A binder for this site on bacterial large ribosomal subunit protein bL21 faced a mixed chemical problem. The target's strands offered backbone groups for hydrogen bonding, with lysines and an aspartate scattered among nonpolar side chains, while a loop presented proline, threonine and another lysine. A nanobody had to cover the oily patches without burying polar groups unpartnered.

Target sequence: MFAVIRTGGKQYKVAQDDVLNIEKVAGDVGAELKIGEVLVLGGESPKTGAPLVEGASVTAEILAQGKGEKVVAFKKKRRKNTHRKRGHRQSFTQIKITAISA

Starting nanobody: EVQLVESGGGVVQPGGSLRLSCAASGFTASISLSYWYRQAAGIERELIASIFDTGATKYVKSVKGRFTISRDNSENTMYLQMNSLRAEDTGLYYCAKSPIYDNPDDPHEVDVYDYWGQGTLVTVSS

Modelled complex:
Amino acid sequence: MFAVIRTGGKQYKVAQDDVLNIEKVAGDVGAELKIGEVLVLGGESPKTGAPLVEGASVTAEILAQGKGEKVVAFKKKRRKNTHRKRGHRQSFTQIKITAISA
Amino acid sequence: EVQLVESGGGVVQPGGSLRLSCAASGFTASISLSYWYRQAAGIERELIASIFDTGATKYVKSVKGRFTISRDNSENTMYLQMNSLRAEDTGLYYCAKSPIYDNPDDPHEVDVYDYWGQGTLVTVSS
């Protein structure tokens, strides 16, 4: 089973036990995060929302709060240089998906 | 450019049948959720049938057993076969698709869009 969730203005495809970085949300490391905006549930009994699947949620554990660049993680390449067109760093929250509830 | 075009609507007597088609173009998503809605005059749109990339289907109770959603994998077209039509089935029928596009730089980040056709009218009357 997978879910498509919406948080921080972005959408993520997640499954139980996935570890991912999302747009920063408040919370301490180790805290439970409940994400109530579920757009899609996939698997054997799939559901779609219009736009949200009612009664669905995703539970996660906050693993880290961080700053800077998924650019390094994206590329596995060296950064080209220090030139930045928009000139700012993105904050993120690292989470582990602990449950997908329908 | 992404487009959905419905066809096959018309006037039919109660107990009759119609087959609606939805031709989709410009969709390249690896996952796409496809569905039919209907709207009677003055009422909110109602989801009536869904088909998932897995081939799984879902229907609302009012059409289950009478309507069948299907698709032609080779032509990017989905269908709604409507049998045993009733006056209450009268309305504007829309196809819709919700493609999910993967982000090549982040395996978990996706973009989800909702696309709608313009609708095809079904009238069930004596």
């Amino acid at each position: 089973m997978f879910a498509v969730i919406r948080t921080g203005g972005k959408q993520y495809k997640v499954a139980q036990d996935d570890v991912l970085n999302i747009e920063k949300v408040a919370g301490d490391v180790g805290a439970e995060l409940k994400i109530g905006e579920v757009l899609v549930l996939g698997g054997e009994s799939p559901k779609t929302g219009a736009p949200l699947v009612e009664g669905a949620s995703v539970t996660a554990e906050i693993l880290a709060q961080g700053k800077g660049e998924k650019v390094v993680a994206f590329k596995k390449k060296r950064r080209k240089n220090t030139h930045r067109k928009r000139g700012h760093r993105q904050s993120f929250t690292q989470i582990k998906i602990t449950a997908i509830s329908a | 450019e992404v487009q959905l075009v419905e066809s096959g609507g018309g006037v039919v007597q109660p107990g009759g049948s119609l087959r609606l088609s939805c031709a989709a173009s410009g969709f390249t998503a690896s996952i796409s959720l496809s569905y039919w809605y209907r709207q009677a005059a003055g009422i909110e749109r109602e989801l009536i049938a869904s088909i998932f990339d897995t081939g799984a289907t879902k229907y609302v109770k009012s059409v289950k057993g009478r309507f069948t959603i299907s698709r032609d994998n080779s032509e990017n077209t989905m269908y709604l076969q409507m049998n045993s039509l009733r006056a209450e089935d009268t309305g504007l029928y829309y196809c819709a698709k919700s493609p999910i596009y993967d982000n090549p730089d982040d395996p978990h980040e996706v973009d989800v869009y909702d696309y709608w056709g313009q609708g095809t009218l079904v009238t069930v009357s004596s």

All structures and changes in binding described here were computed, not measured. Residues were numbered sequentially along each chain, not by an antibody scheme. Each variant was made from, and compared with, the best design so far, called the baseline.

## F52L+T54N

In the binder's CDR2, F52 lay against the target's P46, K47 and T48, while T54 had no steady partner. For the F52L+T54N variant, predicted binding improved, and it became the baseline.

L52 touched target V40 and T48, N54 met target P46, and the binder's framework L47 reached target A50. Broader coverage of the loop may have helped, though neither mutation was tested alone.

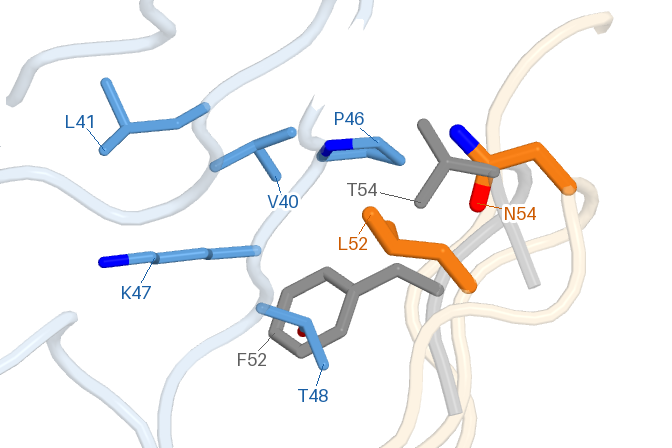
F52L+T54N near target V40, P46, K47 and T48, with the old binder laid onto the new pose, old side chains gray, new ones orange and target residues blue. Dashes in these pictures mark polar contacts in a single prediction; some don't hold up in repeat predictions, and the text doesn't count them.

## S50A+V110I

The binder's S50 hydrogen-bonded to the backbone of target G49. In CDR3, V110 paired backbone to backbone with target Q11 and rested against Q11 and Y12. With S50A+V110I, the binder was predicted to grip far worse.

No reliable binding pose emerged. Alanine removed a hydroxyl and isoleucine added bulk beside a backbone pairing, but their effects could not be separated.

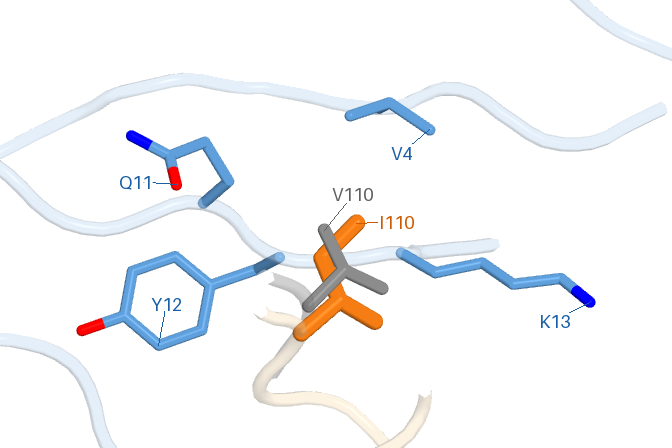
V110I beside target V4, Q11, Y12 and K13.

## L52N+V112H

The binder's L52 covered target V40 and T48, and V112 in CDR3 leaned on target Q11. Grafting L52N+V112H onto the baseline loosened its predicted grip.

The binder could not be placed with confidence. Both mutations made a nonpolar contact more polar, which plausibly raised the cost of shedding water.

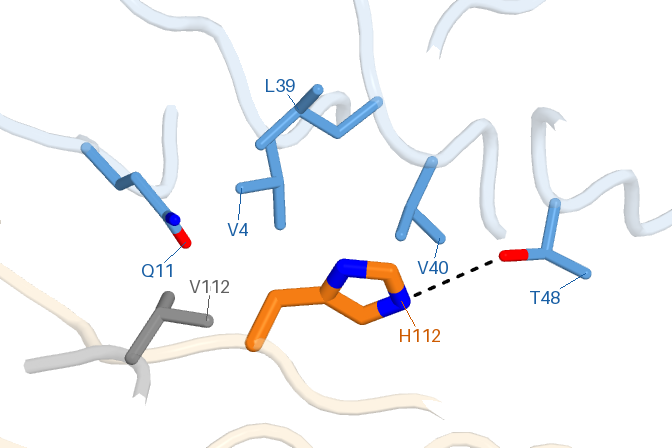
V112H among target V4, Q11, L39 and V40.

## I31E+D111F

I31 in CDR1 only grazed target F2 and K13, as D111 in CDR3 did target Q11. For the I31E+D111F variant, computed binding deteriorated.

E31 formed a salt bridge with target K13, and F111 stayed marginal. Meanwhile, the binder's E109 lost its salt bridge to target K10 and its contact with Y12. The new charge pair apparently did not repay the losses elsewhere.

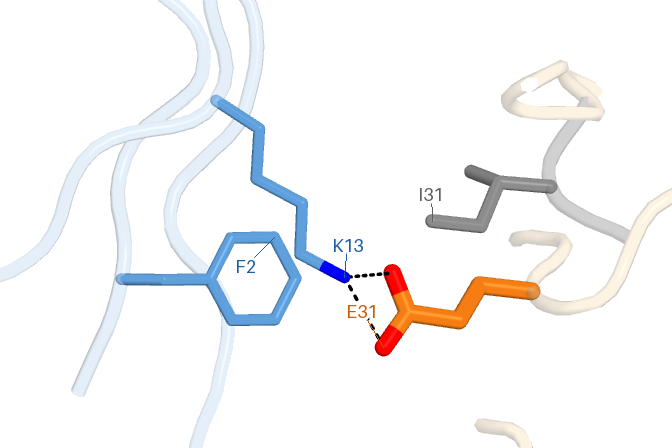
I31E next to target F2 and K13.

## S50N+H108N

The binder's S50 bonded to the backbone of target G49. H108 in CDR3 paired its backbone with that of target K13, hydrogen-bonded to D18 and lay against D18 and L20. With S50N+H108N, the binder was expected to hold the target less well.

Its placement was uncertain. Asparagine can form hydrogen bonds, but at 108 it may have lacked the reach and flat surface of the histidine ring.

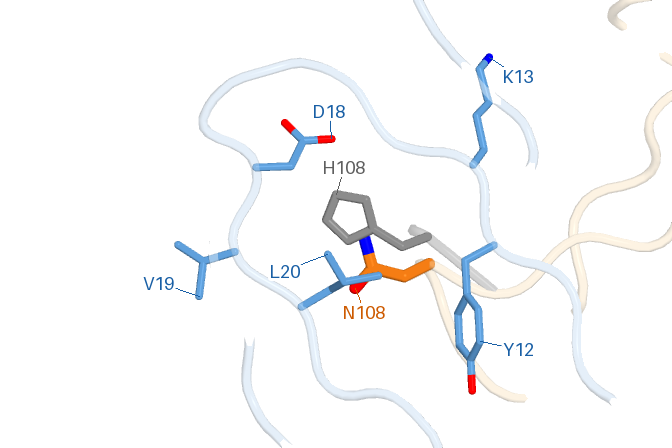
H108N near target K13, D18 and L20.

## H108T+D111N+V112Q

Within CDR3, H108 engaged target K13, D18 and L20, while D111 skimmed target Q11 and V112 sat against it. Adding H108T+D111N+V112Q to the baseline greatly weakened its modelled grip.

There was no dependable pose to inspect. Losing the ring, a charge and a nonpolar contact together may have left CDR3 poorly matched to the strands.

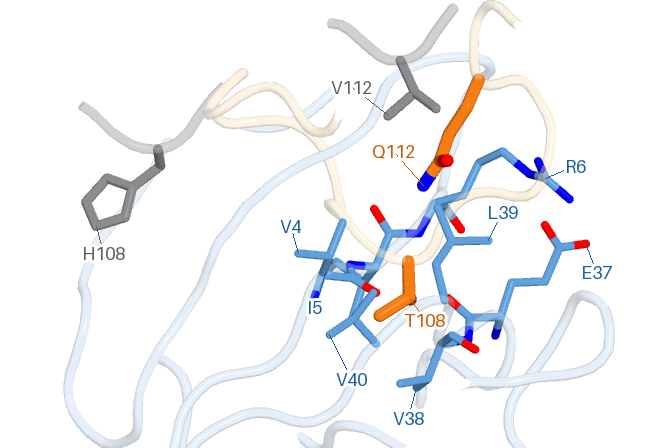
H108T and V112Q, laid onto the earlier design's pose, with target V4, R6, L39 and V40.

## Y35D+D111S

The binder's Y35, in CDR1, brushed target G49, and D111 made similarly faint contact with target Q11. For the Y35D+D111S variant, predicted binding fell sharply.

No convincing complex formed, and such light contacts did not explain the drop. One possibility was that the tyrosine supported the binder's own structure.

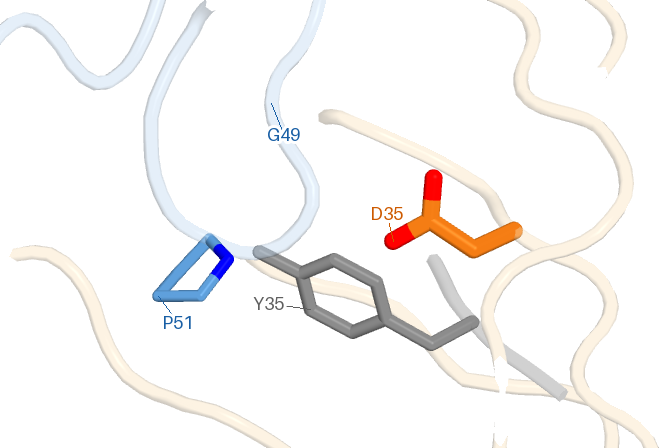
Y35D beside target G49 and P51.

## L33I+L52F+K58E

L33 in CDR1 touched target V40. In CDR2, L52 met target V40 and T48, while K58 scarcely reached target T48 and A50. With L33I+L52F+K58E, the binder was predicted to grip better, and all three mutations entered the baseline.

I33 spanned target V40 and T48, and the restored F52 covered target P46, K47 and T48. E58 lay against target K47 and hydrogen-bonded to the T48 backbone. The binder's Y35 gained packing and a hydrogen bond with target T48, and N54 bonded to the backbone of target G43. The mutations probably fitted the loop better as a set, perhaps helped by removing a positive charge near the target's lysine.

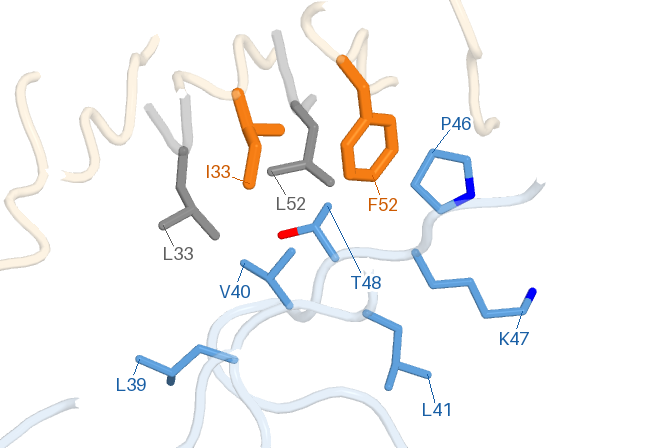
L52F and L33I with target V40, P46, K47 and T48.

## E58V+H108E+E109L

The binder's E58 held target K47 and T48, and H108 held target K13, D18 and L20. E109 rested on target K10 and Y12, forming a salt bridge with K10. Introducing E58V+H108E+E109L severely loosened the baseline's predicted grip.

The pose was unresolved. Removing two carboxylates near target lysines while placing another near target D18 likely spoiled the charge match.

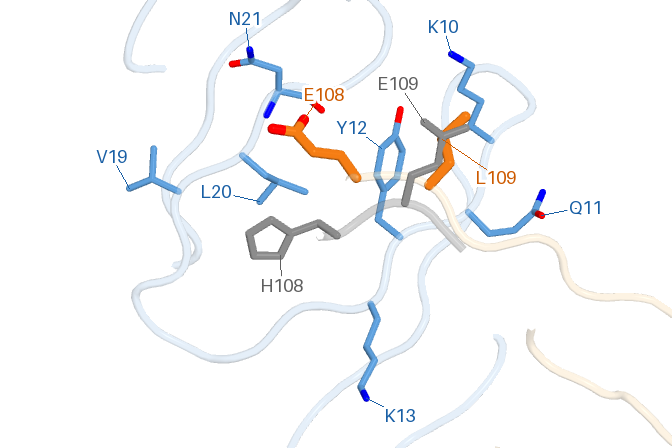
H108E and E109L, laid onto the earlier design's pose, near target K10, Y12, K13 and L20.

## S50A+P99G

By now the binder's S50 only brushed target T48, and P99 in CDR3 had no lasting target contact. For the S50A+P99G variant, modelled binding improved, and both mutations were carried forward.

A50 still only brushed the target and G99 made no steady contact, so contacts did not explain the gain. Glycine may have let CDR3 settle more easily. Since alanine was acceptable here, V110I became the likelier culprit in S50A+V110I, although the baselines differed.

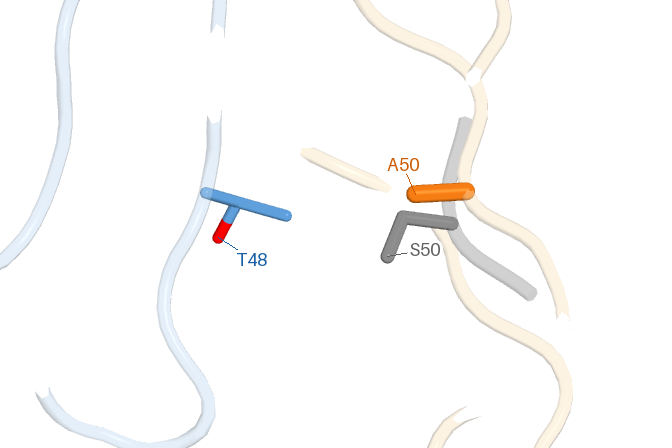
S50A next to target T48.

## E58D+H108M

The binder's E58 touched target K47 and bonded to the T48 backbone, while the contacts of H108 included a hydrogen bond to target D18. With E58D+H108M, the binder's computed grip was worse.

D58 traded its predecessor's contacts for a salt bridge with target K47. M108 kept the backbone pairing with target K13 and the packing against D18 and L20, but not the bond to D18. The two lost hydrogen bonds may have outweighed the new charge pair.

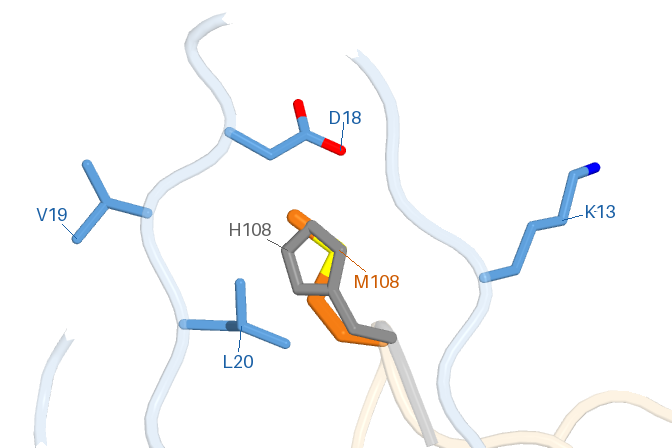
M108 replacing H108 near target K13, D18 and L20.

## I33S+E109N

The binder's I33 bridged target V40 and T48, and E109 lay along target K10 and Y12. Grafting I33S+E109N onto the baseline loosened its expected grip considerably.

No trustworthy pose was found. Serine offered little nonpolar surface for target V40, and asparagine no charge for target K10, so either could have contributed.

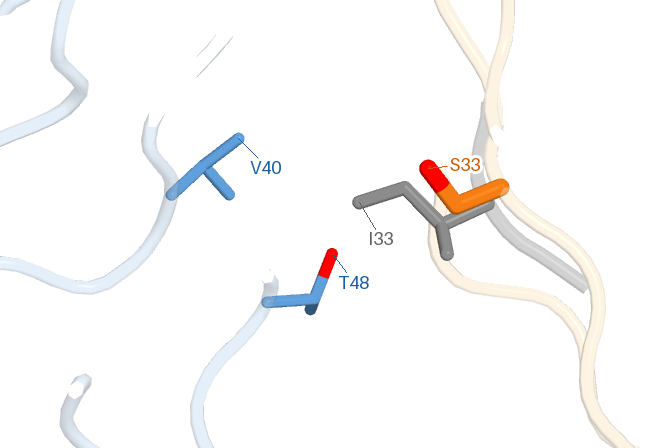
I33S beside target V40 and T48.

## F52S+E58M+V112L

The binder's F52 covered target P46 through T48, E58 engaged target K47 and T48, and V112 touched target Q11. For the F52S+E58M+V112L variant, predicted binding deteriorated greatly.

S52 bonded to the backbone of target G43, both S52 and M58 touched target P46, and L112 shifted to target L39 and V40. Other contacts appeared along the loop, but the binder's I33, L47 and N54 lost their respective links to target T48, A50 and G43. The rearranged interface seemed a poor substitute for the one built around phenylalanine and glutamate.

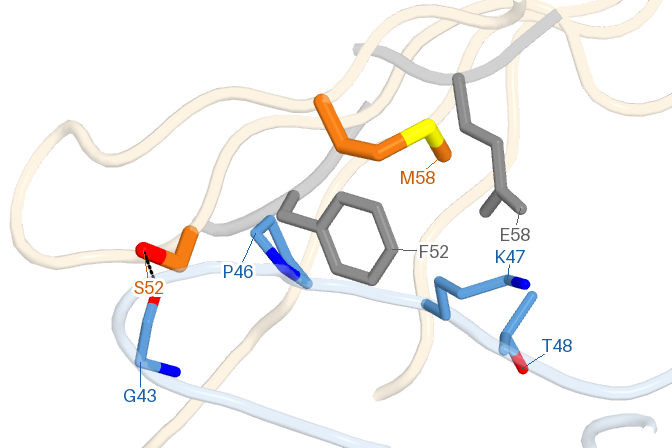
F52S and E58M with target G43, P46, K47 and T48.

## I33N+A50R+V110I

The binder's I33 rested on target V40 and T48, its A50 grazed target T48, and V110 adjoined target Q11 and Y12. With I33N+A50R+V110I, the binder was predicted to grip much more weakly.

Its position remained uncertain. Lost nonpolar contact at 33 and crowding at 50 or 110 were all plausible causes.

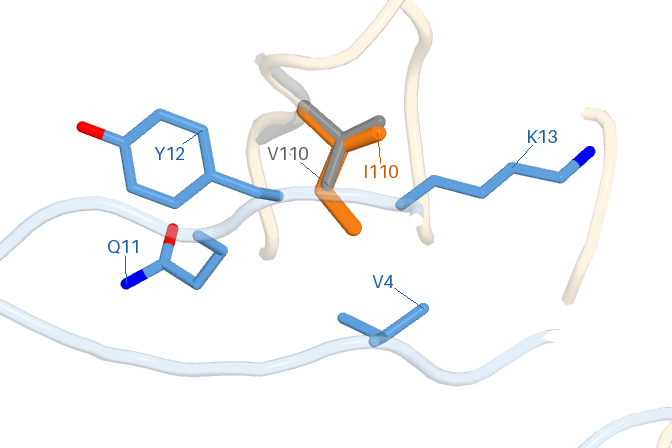
V110I among target V4, Q11, Y12 and K13.

## F52N+V112Y

The binder's F52 lay across target P46, K47 and T48, and V112 met target Q11. Placing F52N+V112Y on the baseline sharply reduced its computed grip.

N52 retained only target P46, while Y112 reached target Q11 and L39. The binder's I100 gained contact with target V4 and V40, and H108 gained a bond to the target's K13 backbone but lost the one to D18. Reduced loop coverage and a disturbed histidine probably cost more than the added packing returned.

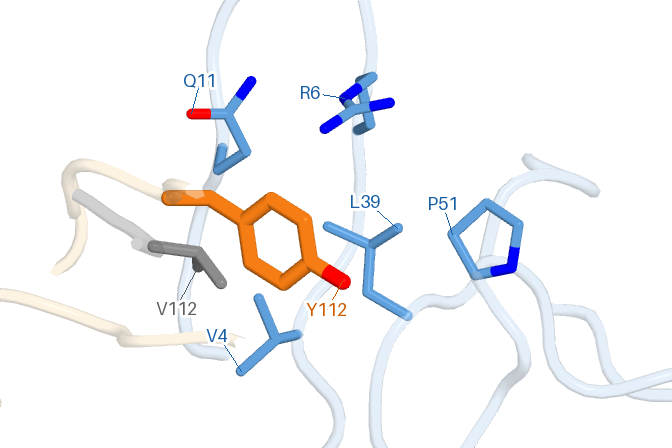
V112Y near target V4, R6, Q11 and L39.

## F52Y+I100D+H108F

The binder's F52 covered target P46 through T48, I100 in CDR3 lightly touched target V4 and V40, and H108 engaged target K13, D18 and L20. For the F52Y+I100D+H108F variant, binding was expected to be far poorer.

No pose could be assigned reliably. F108 had no side-chain donor for target D18, and D100 brought charge near the target's valines, either of which might have hurt.

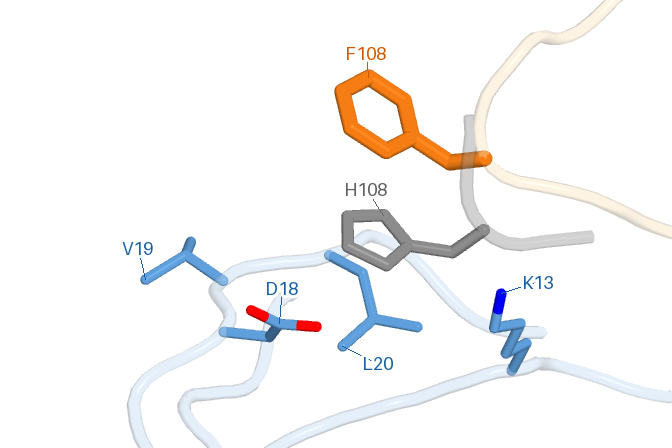
H108F, laid onto the earlier design's pose, with target K13, D18 and L20.

## What the predictions favored

The best design overall was the S50A+P99G variant, which differed from the start by L33I+S50A+T54N+K58E+P99G. It was predicted to bind far better than the start, with a confidently modelled interface.

Final sequence: EVQLVESGGGVVQPGGSLRLSCAASGFTASISISYWYRQAAGIERELIAAIFDNGATEYVKSVKGRFTISRDNSENTMYLQMNSLRAEDTGLYYCAKSGIYDNPDDPHEVDVYDYWGQGTLVTVSS

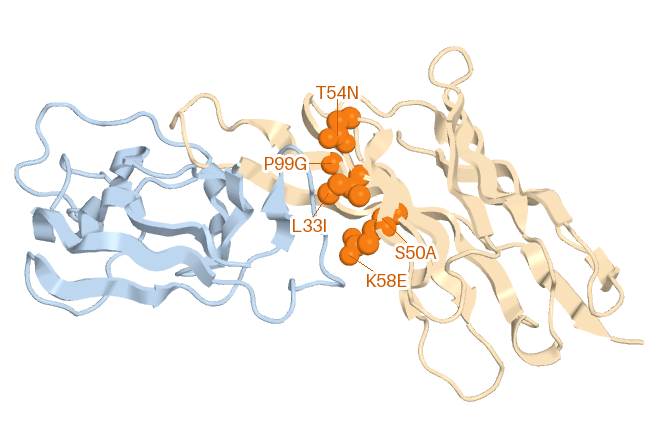
The final complex, with the target pale blue, the binder pale orange and side chains that differ from the start as orange spheres.

Along the strands, the predictions favored CDR3 backbone pairing, from binder H108 to target K13 and from binder V110 to target Q11. Histidine at 108 combined packing with a hydrogen bond to target D18, and every variant replacing it fared worse. Glutamate suited 109, beside target K10 and Y12, and compact valines suited 110 and 112.

Around target V40 and the loop, they favored nonpolar cover from isoleucine at binder position 33 and phenylalanine at 52, where leucine also served. Binder Y35, N54 and E58 supplied hydrogen bonds to target T48 and G43, while I31, L47 and A56 added packing.

The predictions disfavored variants with small polar residues at binder positions 33 or 52, larger ones at 110 or 112, or acids at 31, 35 or 100, and a new salt bridge was no guarantee of a gain. Because mutations always came in groups, these preferences remained inferences about each position.